A nanobody against a metal-sensitive transcriptional repressor

The surface this nanobody covers on the metal-sensitive transcriptional repressor is built from helices and the loop that links two of them. The helices offer a patch of leucine and tyrosine side chains, the loop exposes a methionine, and a polar N-terminal stretch lies alongside. All structures here are computed, so every effect on binding is a prediction and none is a measurement.

Target sequence: MKSREHSKEEYDKLIHRLNRIEGQIRGIRGMLEKNAPCPDIIVQTSAVNAALNSFNRELLSGYIRTCVSCGMLRGNDEAVEKLMTALQKTMK

Starting nanobody: QVQLQESGGGLVQAGGSLRLSCAASERTLNKYIIGWFRQAPGREREFLAQINWSSGKTYYAESVKDRTTISRDNAKNTVYLEMNNLNADDTGIYFCAAVLRDPGPKDWGKFYWGQGTQVTVSS

This is the structural model for those sequences.
């Protein structure tokens, strides 16, 4: 069975998501510096949380796709178990 | 990163055996699963066998498992493929490949292929 190489596009999308989150965090800091109302700040922190959860889902999806498309990762149960444990902790 | 070089191919009589070698450039293969594939003319590359370098755990394609052995030599940084009872259907280019056992996103789906070695089985 032949496996496919990971696309640079998928990697770049992950980086772009993090760049966006960095901008959002800088925005929150700016709101604090300008003494923005607490509810407005909380709305923005909630958006960052959602963006991080979305990023985690993309990481998991890409890793699973790699396992499925690459026959030589078959039976790598230890790595999959480690990932599932980490995901469960972040989803609490 | 890891570079692989196959050797040991050539002309073999039907019913005979082959022993291929895959020498790796990196000193430590602990992070890798190493495997063998083959490609007959006009056909897609076919998985044969793999070995987890660190654990020694092996996995074989069902079609060849009864006559095929994959093994490693840590001192020589080399993986071997032995196959017995060869027939004409075993003719093709044999490739070794490496993948990271636990890849990060930059390495998802990334295979490090050798250049291949020709095996020809004559009747």
């Amino acid at each position: 069975m032949k496996s496919r190489e990971h696309s640079k596009e998928e990697y770049d999308k992950l980086i772009h998501r993090l760049n966006r989150i960095e901008g959002q965090i800088r925005g929150i800091r700016g709101m604090l510096e300008k003494n923005a109302p607490c509810p407005d700040i909380i709305v923005q922190t909630s958006a960052v949380n959602a963006a991080l959860n979305s990023f985690n889902r993309e990481l998991l999806s890409g890793y699973i796709r790699t396992c499925v498309s690459c026959g030589m990762l078959r039976g790598n149960d230890e790595a999959v178990e480690k990932l599932m444990t980490a995901l469960q902790k972040t989803m609490k | 990163q890891v570079q692989l070089q196959e050797s040991g191919g050539g002309l073999v009589q039907a019913g005979g055996s082959l022993r291929l070698s895959c020498a790796a450039s990196e000193r430590t293969l602990n992070k890798y699963i190493i495997g063998w594939f083959r490609q007959a003319p006009g056909r897609e590359r076919e998985f044969l066998a793999q070995i987890n370098w660190s654990s020694g755990k092996t996995y074989y394609a069902e079609s060849v498992k009864d006559r095929t052995t994959i093994s490693r030599d840590n001192a020589k940084n080399t993986v071997y493929l032995e196959m017995n009872n060869l027939n004409a259907d075993d003719t093709g280019i044999y490739f070794c490949a490496a993948v990271l056992r636990d890849p990060g996103p930059k390495d998802w789906g990334k295979f490090y292929w050798g250049q291949g070695t020709q095996v020809t089985v004559s009747s």

Numbering runs sequentially along each chain, without an antibody scheme. Mutations are always in the binder, and each design is made from, and compared with, the best so far, which I call the working design. At the start, binder CDR3 lies across the helices, while CDR1, CDR2 and two framework phenylalanines gather around target M72.

Design 1 is G35I/K106F/W108M/G109N. In CDR3, K106 rests on target Y11, W108 covers L14, L59, G62, Y63 and T66, and G109 grazes R4 and T66; G35 in CDR1 brushes M72. It scores below the start, with no reliable placement on the target. Losing the broad tryptophan ring is a plausible cause, though any of the four could contribute.

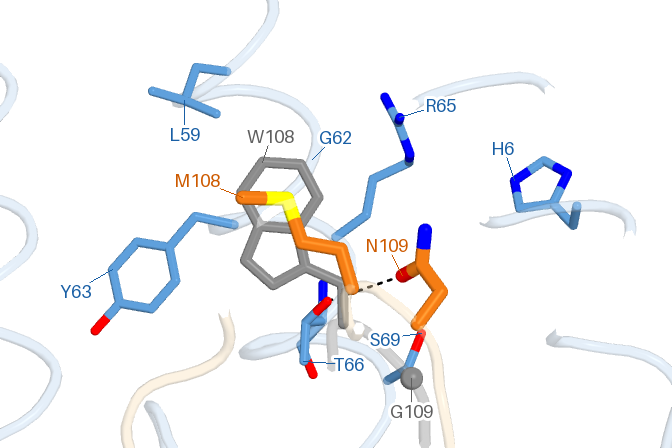
W108M and G109N near target L59, Y63, R65 and T66, with old side chains gray, new ones orange and target residues blue. Here and below, any dashes link polar atoms that lie close in one sampled model; the text counts only contacts that most of the models share.

Design 2 carries Y59W/R101Y/P105H/F111I. Y59 in CDR2 hydrogen-bonds to target R74, the R101 backbone bonds to N76, P105 contacts L14, and F111 lies against C70 and M72. Predicted affinity falls. The model settles on no clear complex, so the cost cannot be traced to one mutation.

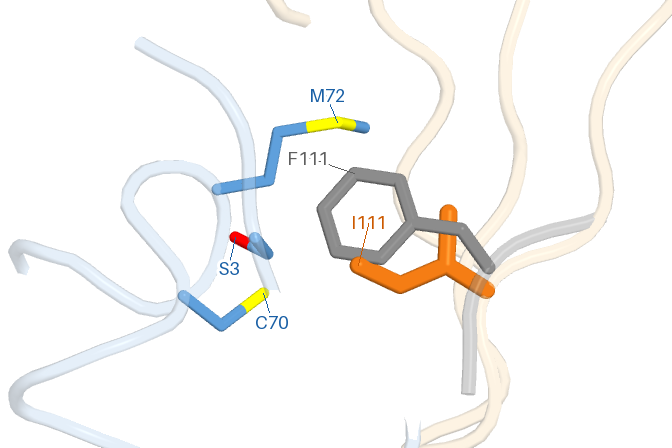
F111I, laid onto the earlier design's pose, near target S3, C70 and M72.

Design 3 tests P105S alone, at the CDR3 proline touching target L14. The mutation is predicted to weaken binding, and the docking becomes uncertain. Proline restricts the backbone as well as offering a small nonpolar surface, and serine probably does neither job.

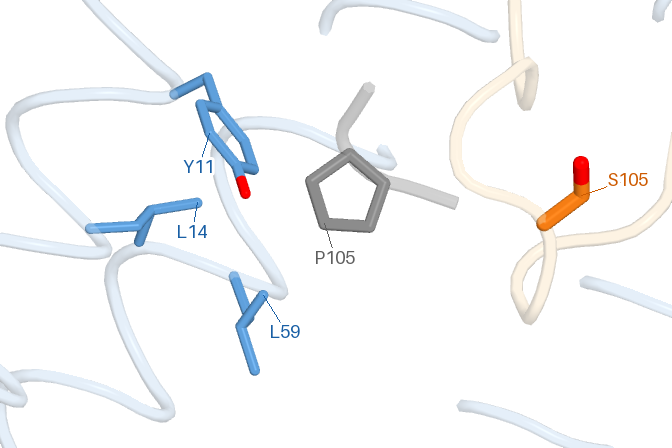
P105S, laid onto the earlier design's pose, near target Y11, L14 and L59.

Design 4 is I33M/L100P/W108F/F111E. I33 in CDR1 contacts target M72 and L73, L100 skims L73, W108 spans the helical patch, and F111 meets C70 and M72. The modelled interface improves, and this becomes the working design. The pose shifts: F108 sits on L59, G62 and Y63 with its backbone bonded to target S7, E111 hydrogen-bonds to S69, and M33 and P100 touch the loop only lightly. The binder's hydrogen bonds from Y59 and R101 are lost. A smaller ring and a polar 111 may let CDR3 seat differently, but the credit belongs to the set.

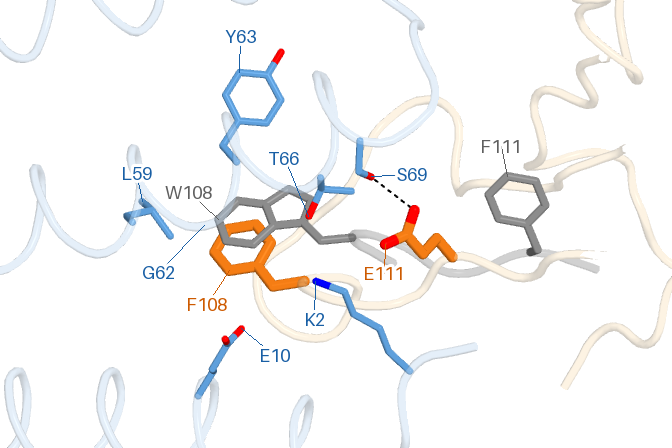
W108F and F111E near target L59, G62, Y63, T66 and S69.

Design 5 combines P100N/D107F/F108Y/Y112R, all in CDR3. P100 brushes target M72, D107 brushes S7 and T66, F108 fills the helical patch, and Y112 has no consistent partner. By the model it is less likely to bind, and no dependable pose emerges. Freeing the proline backbone or adding bulk near the patch could each disturb the loop.

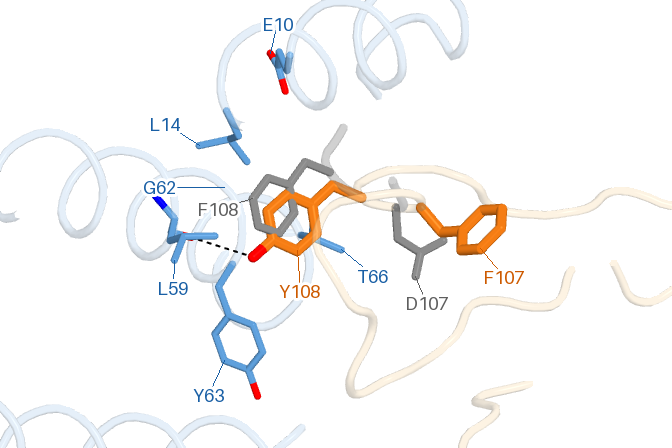
F108Y and D107F near target L14, L59, G62, Y63 and T66.

Design 6 makes P105L, where the proline now rests on target L59. It scores below the working design and cannot be placed with confidence. Since a hydrophobic replacement fares poorly as well as a polar one, proline's compact ring and backbone constraint are probably what count.

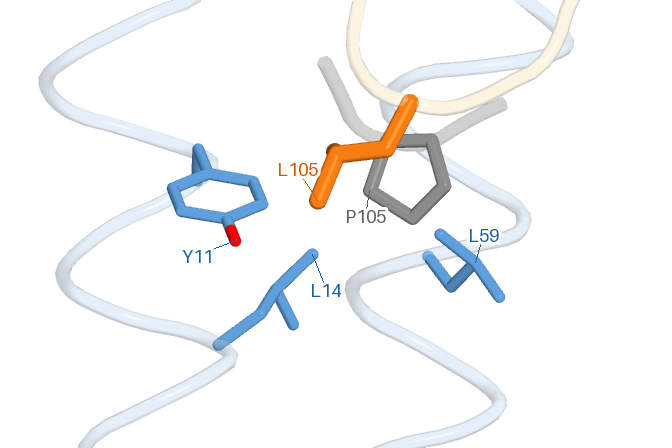
P105L near target Y11, L14 and L59.

Design 7, D102Y, replaces the CDR3 aspartate that forms a salt bridge with target K82. Predicted affinity is about unchanged, and the working design stays. In a shifted pose, the tyrosine hydrogen-bonds to E78 and lies along E78, A79 and K82. The added surface apparently offsets the lost charge pair.

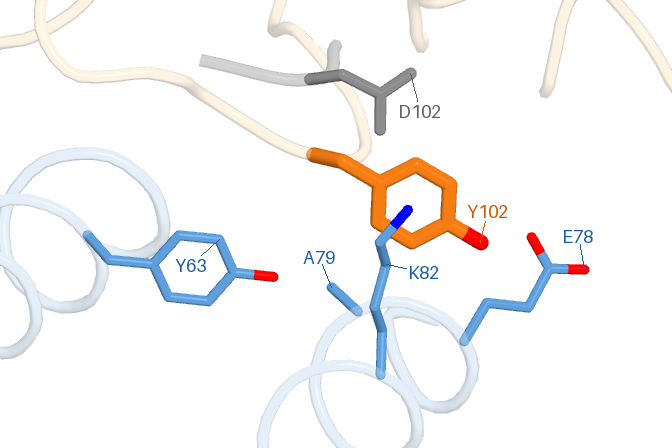
D102Y near target Y63, E78, A79 and K82.

Design 8 is Q50E/P103R/D107G/E111Y. Q50 in CDR2 skims the target loop around M72, P103 sits against Y63 and T66, D107 grazes S7 and T66, and E111 bonds to S69. Predicted affinity falls sharply, with no convincing complex. A long, charged arginine seems ill suited to the proline's seat, but that mutation is not isolated.

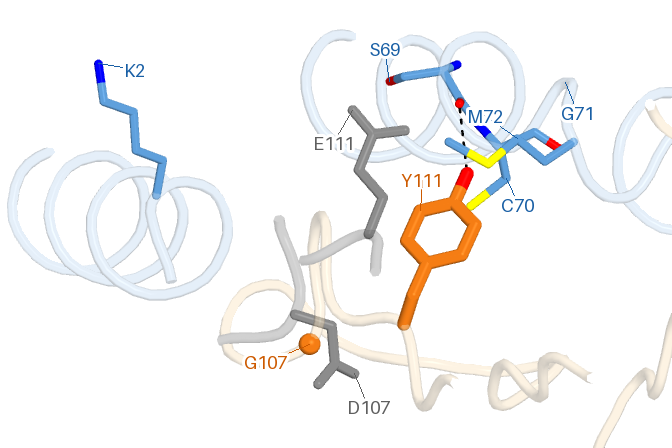
E111Y and D107G near target K2, S69, C70 and M72.

Design 9, Y59S, trims the CDR2 ring lying on target G75 and N76. It scores level with the working design and is not kept. Serine only grazes R74 and G75, while binder D102 gains a hydrogen bond to Y63 and P103 reaches C67. The ring seems dispensable in this pose.

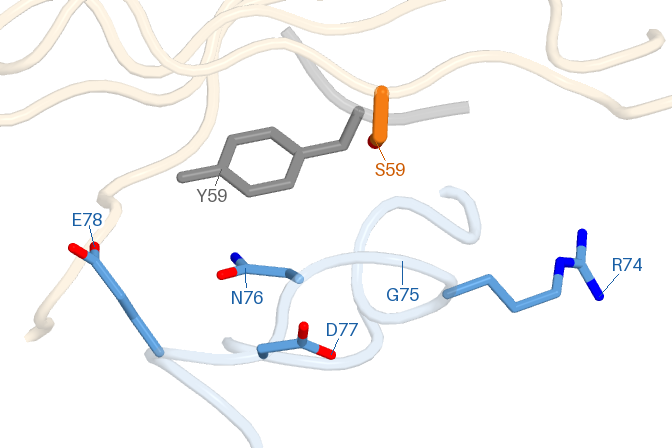
Y59S near target R74, G75 and N76.

Design 10 pairs F108Y/E111V, changing the ring on target L59, G62 and Y63 and the glutamate bonded to S69. The modelled interface deteriorates. The pose moves, Y108 hydrogen-bonds to the backbone of L59 and Y63, and V111 merely brushes C70. The new bonds may not repay burying a hydroxyl and losing the S69 bond.

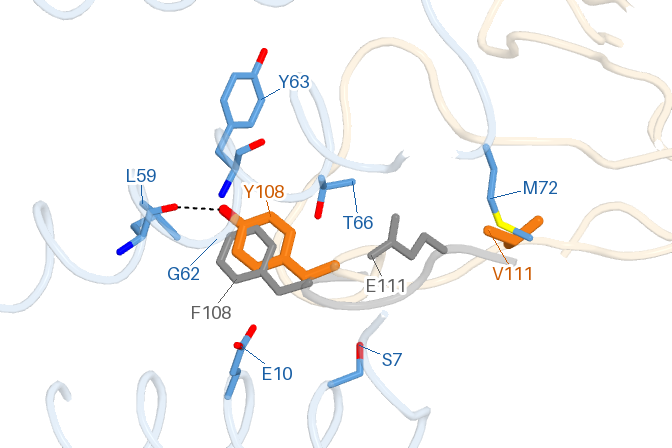
F108Y and E111V near target L59, G62, Y63, T66 and M72.

Design 11 isolates E111Y, again at the partner of target S69. This is predicted to weaken binding. The tyrosine leans on C70, but the S69 bond is gone. Together with the valine variant, this suggests that a carboxylate serves this polar edge better than added packing does.

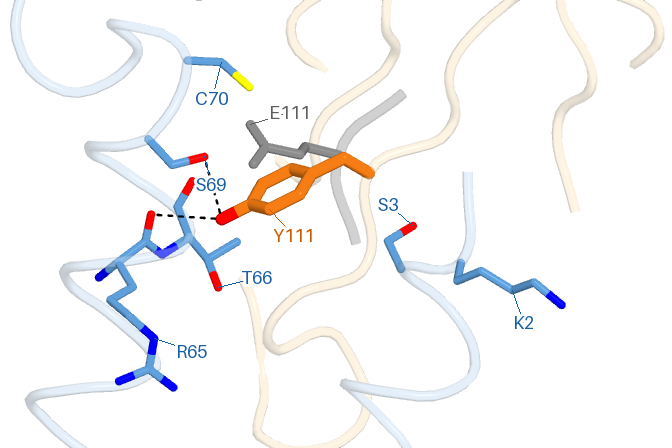
E111Y near target R65, T66, S69 and C70.

Design 12 is P103W/K106N. P103 contacts target Y63 and T66, while K106 lies along Y11 and bonds to S7 through its backbone. It scores far below the working design, and the model cannot dock it reliably. Tryptophan may crowd the helix, and asparagine lacks lysine's long aliphatic stem for resting on an aromatic ring.

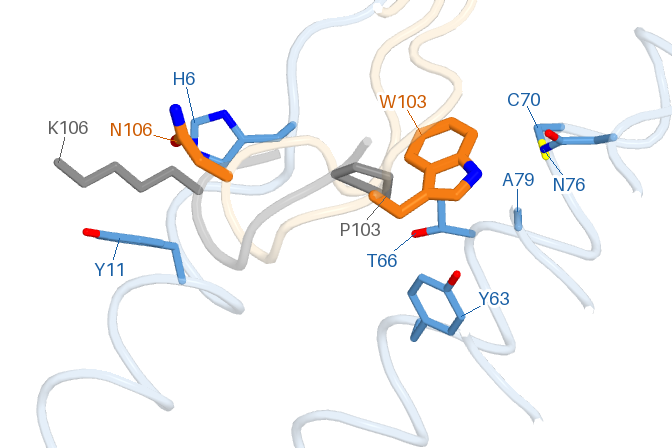
P103W and K106N near target H6, Y11, Y63 and T66.

Design 13, Y112T, changes a residue at the end of CDR3 with no lasting target contact. Predicted affinity holds about steady, so the tyrosine stays. Threonine finds no partner either, which probably explains the indifference.

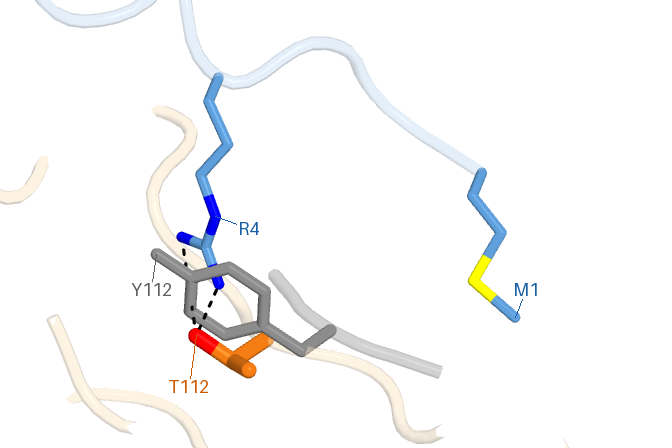
Y112T near target M1 and R4.

Design 14 joins P105L/F108M, at two residues that both touch target L59, with F108 also covering G62 and Y63. The design is much less likely to bind, by the model, and has no well-defined pose. The drop is larger than for P105L alone, suggesting that flexible methionine is a poor substitute for the flat ring.

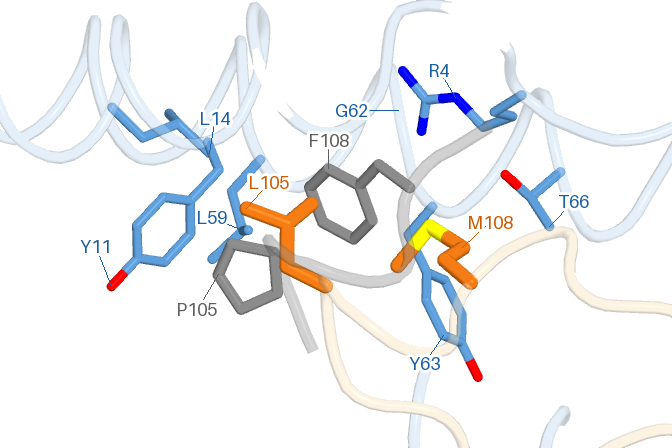
F108M and P105L near target Y11, L59, G62 and Y63.

Design 15 is D107P/F108T. D107 lightly touches target S7 and T66, next to F108 on the helical patch. Predicted affinity falls, and the placement is again uncertain. Threonine is probably too short to cover the patch, and the new proline may distort the turn.

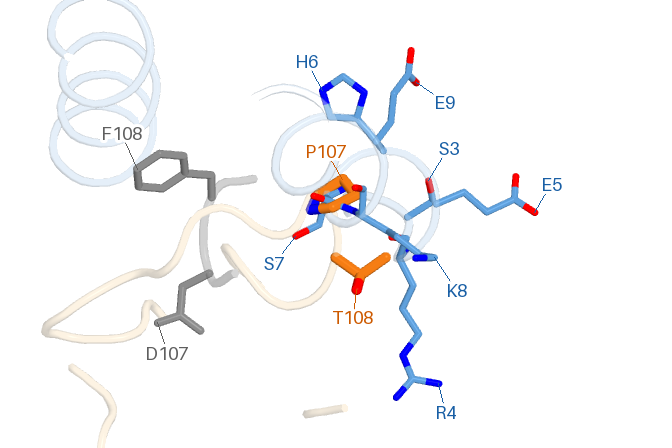
F108T and D107P, laid onto the earlier design's pose, near target residues S3 to E9.

Design 16, R101S, shortens a CDR3 arginine that only skims target M72. It scores above the working design and takes its place. Serine makes no regular contact itself, but binder P103 reaches C67 and Y112 now hydrogen-bonds to target E5. The gain looks indirect; perhaps shedding a bulky, little-used side chain lets the loop settle.

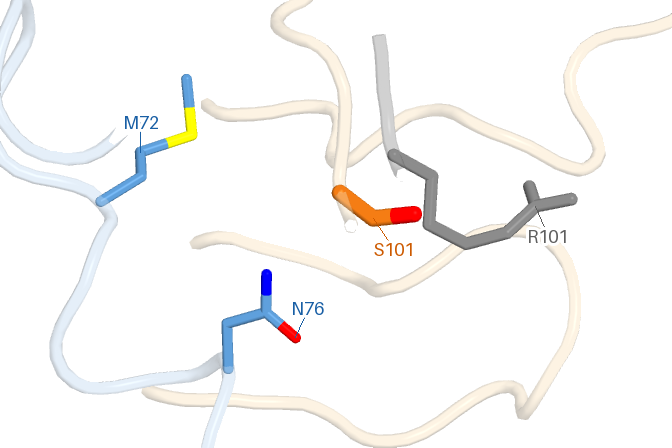
R101S near target M72 and N76.

Design 17 carries I34V/G109D. I34 in CDR1 grazes target M72, and the G109 backbone hydrogen-bonds to T66. Predicted affinity rises, and both mutations enter the working design. D109 keeps the T66 bond, adds a backbone bond to R4 and forms a salt bridge with R65, while V34 still only grazes M72. The new charge pair is the likelier source of the gain, although the two were not tested apart.

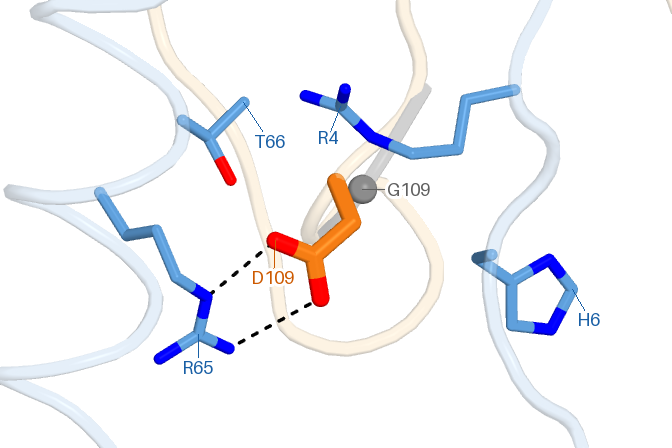
G109D near target R4, H6, R65 and T66.

Design 18 is M33I/P100Y/P103V/K110R. At this stage M33 contacts target M72 and N76, P100 touches T66, P103 fits against Y63, T66 and C67, and K110 lies along E5 and H6. The modelled interface deteriorates badly. R110 gains a salt bridge with E5, but I33 loses N76, Y100 loses its hold on the target, and V103 loses C67. Binder K57, S101 and D102 also give up their bonds to D77, N76 and Y63. Removing two prolines may reshape CDR3, at a cost one salt bridge cannot cover.

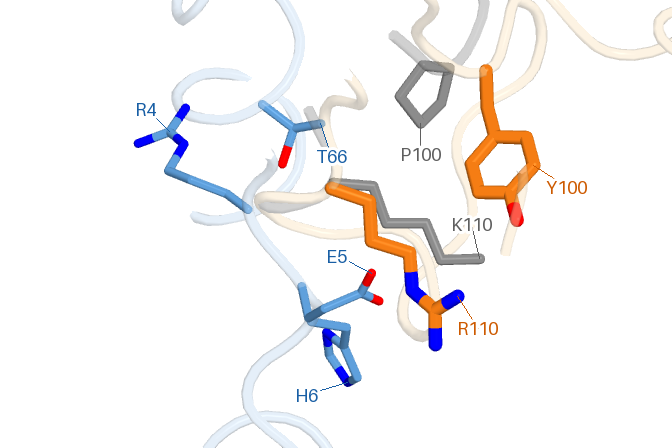
K110R and P100Y near target R4, E5, H6 and T66.

Design 19 combines M33I/P105L/K106P/D109L. M33 meets target M72 and N76, P105 and K106 share Y11, P105 also touches L59, the K106 backbone bonds to H6, and D109 pairs with R65. The set is predicted to weaken binding greatly, and no trustworthy complex forms. It repeats the unfavorable P105L, removes a backbone NH at 106 and abolishes the salt bridge, so several losses probably add up.

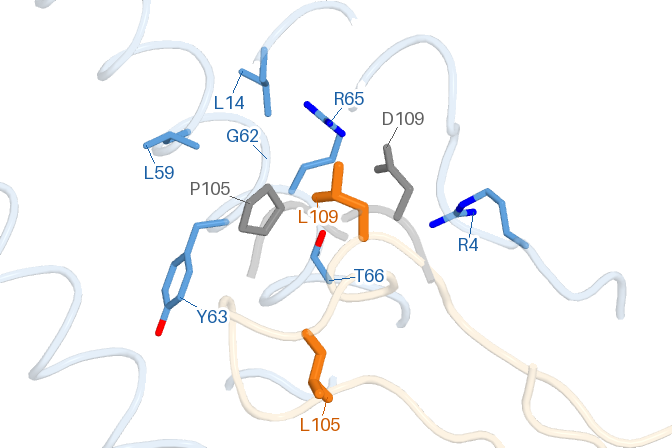
D109L and P105L, laid onto the earlier design's pose, near target R4, L59, R65 and T66.

The best overall is design 17, which carries I33M/I34V/L100P/R101S/W108F/G109D/F111E. It scores far above the start, and its modelled interface is confident.

Final nanobody: QVQLQESGGGLVQAGGSLRLSCAASERTLNKYMVGWFRQAPGREREFLAQINWSSGKTYYAESVKDRTTISRDNAKNTVYLEMNNLNADDTGIYFCAAVPSDPGPKDFDKEYWGQGTQVTVSS

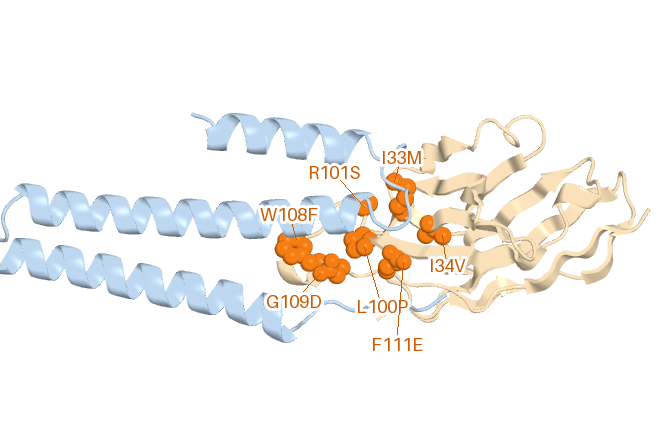
The whole final complex, with the target pale blue, the binder pale orange and side chains that differ from the start as orange spheres.

The predictions favor a binder whose CDR3 presents compact, rigid groups to the target's helices: phenylalanine at 108 over L59, G62 and Y63, proline at 105 against Y11 and L59, and proline at 103 against Y63, T66 and C67. The support is most direct for P105, since the others changed only alongside further mutations. Beside this core they favor acidic side chains, with D109 pairing with target R65 and E111 engaging R4 and S69. Binder K106, K110 and Y112 line the target's N-terminal stretch, while M33, F37, Q50 and V99 enclose target M72.

A small serine is preferred to arginine at binder position 101. Positions 59, 102 and 112 each tolerated the one substitution tried alone, although Y112 found its partner only afterward. The changes to avoid, by these predictions, are replacing the CDR3 prolines, putting a nonaromatic residue at 108, and trading the carboxylates at 109 and 111 for hydrophobic bulk.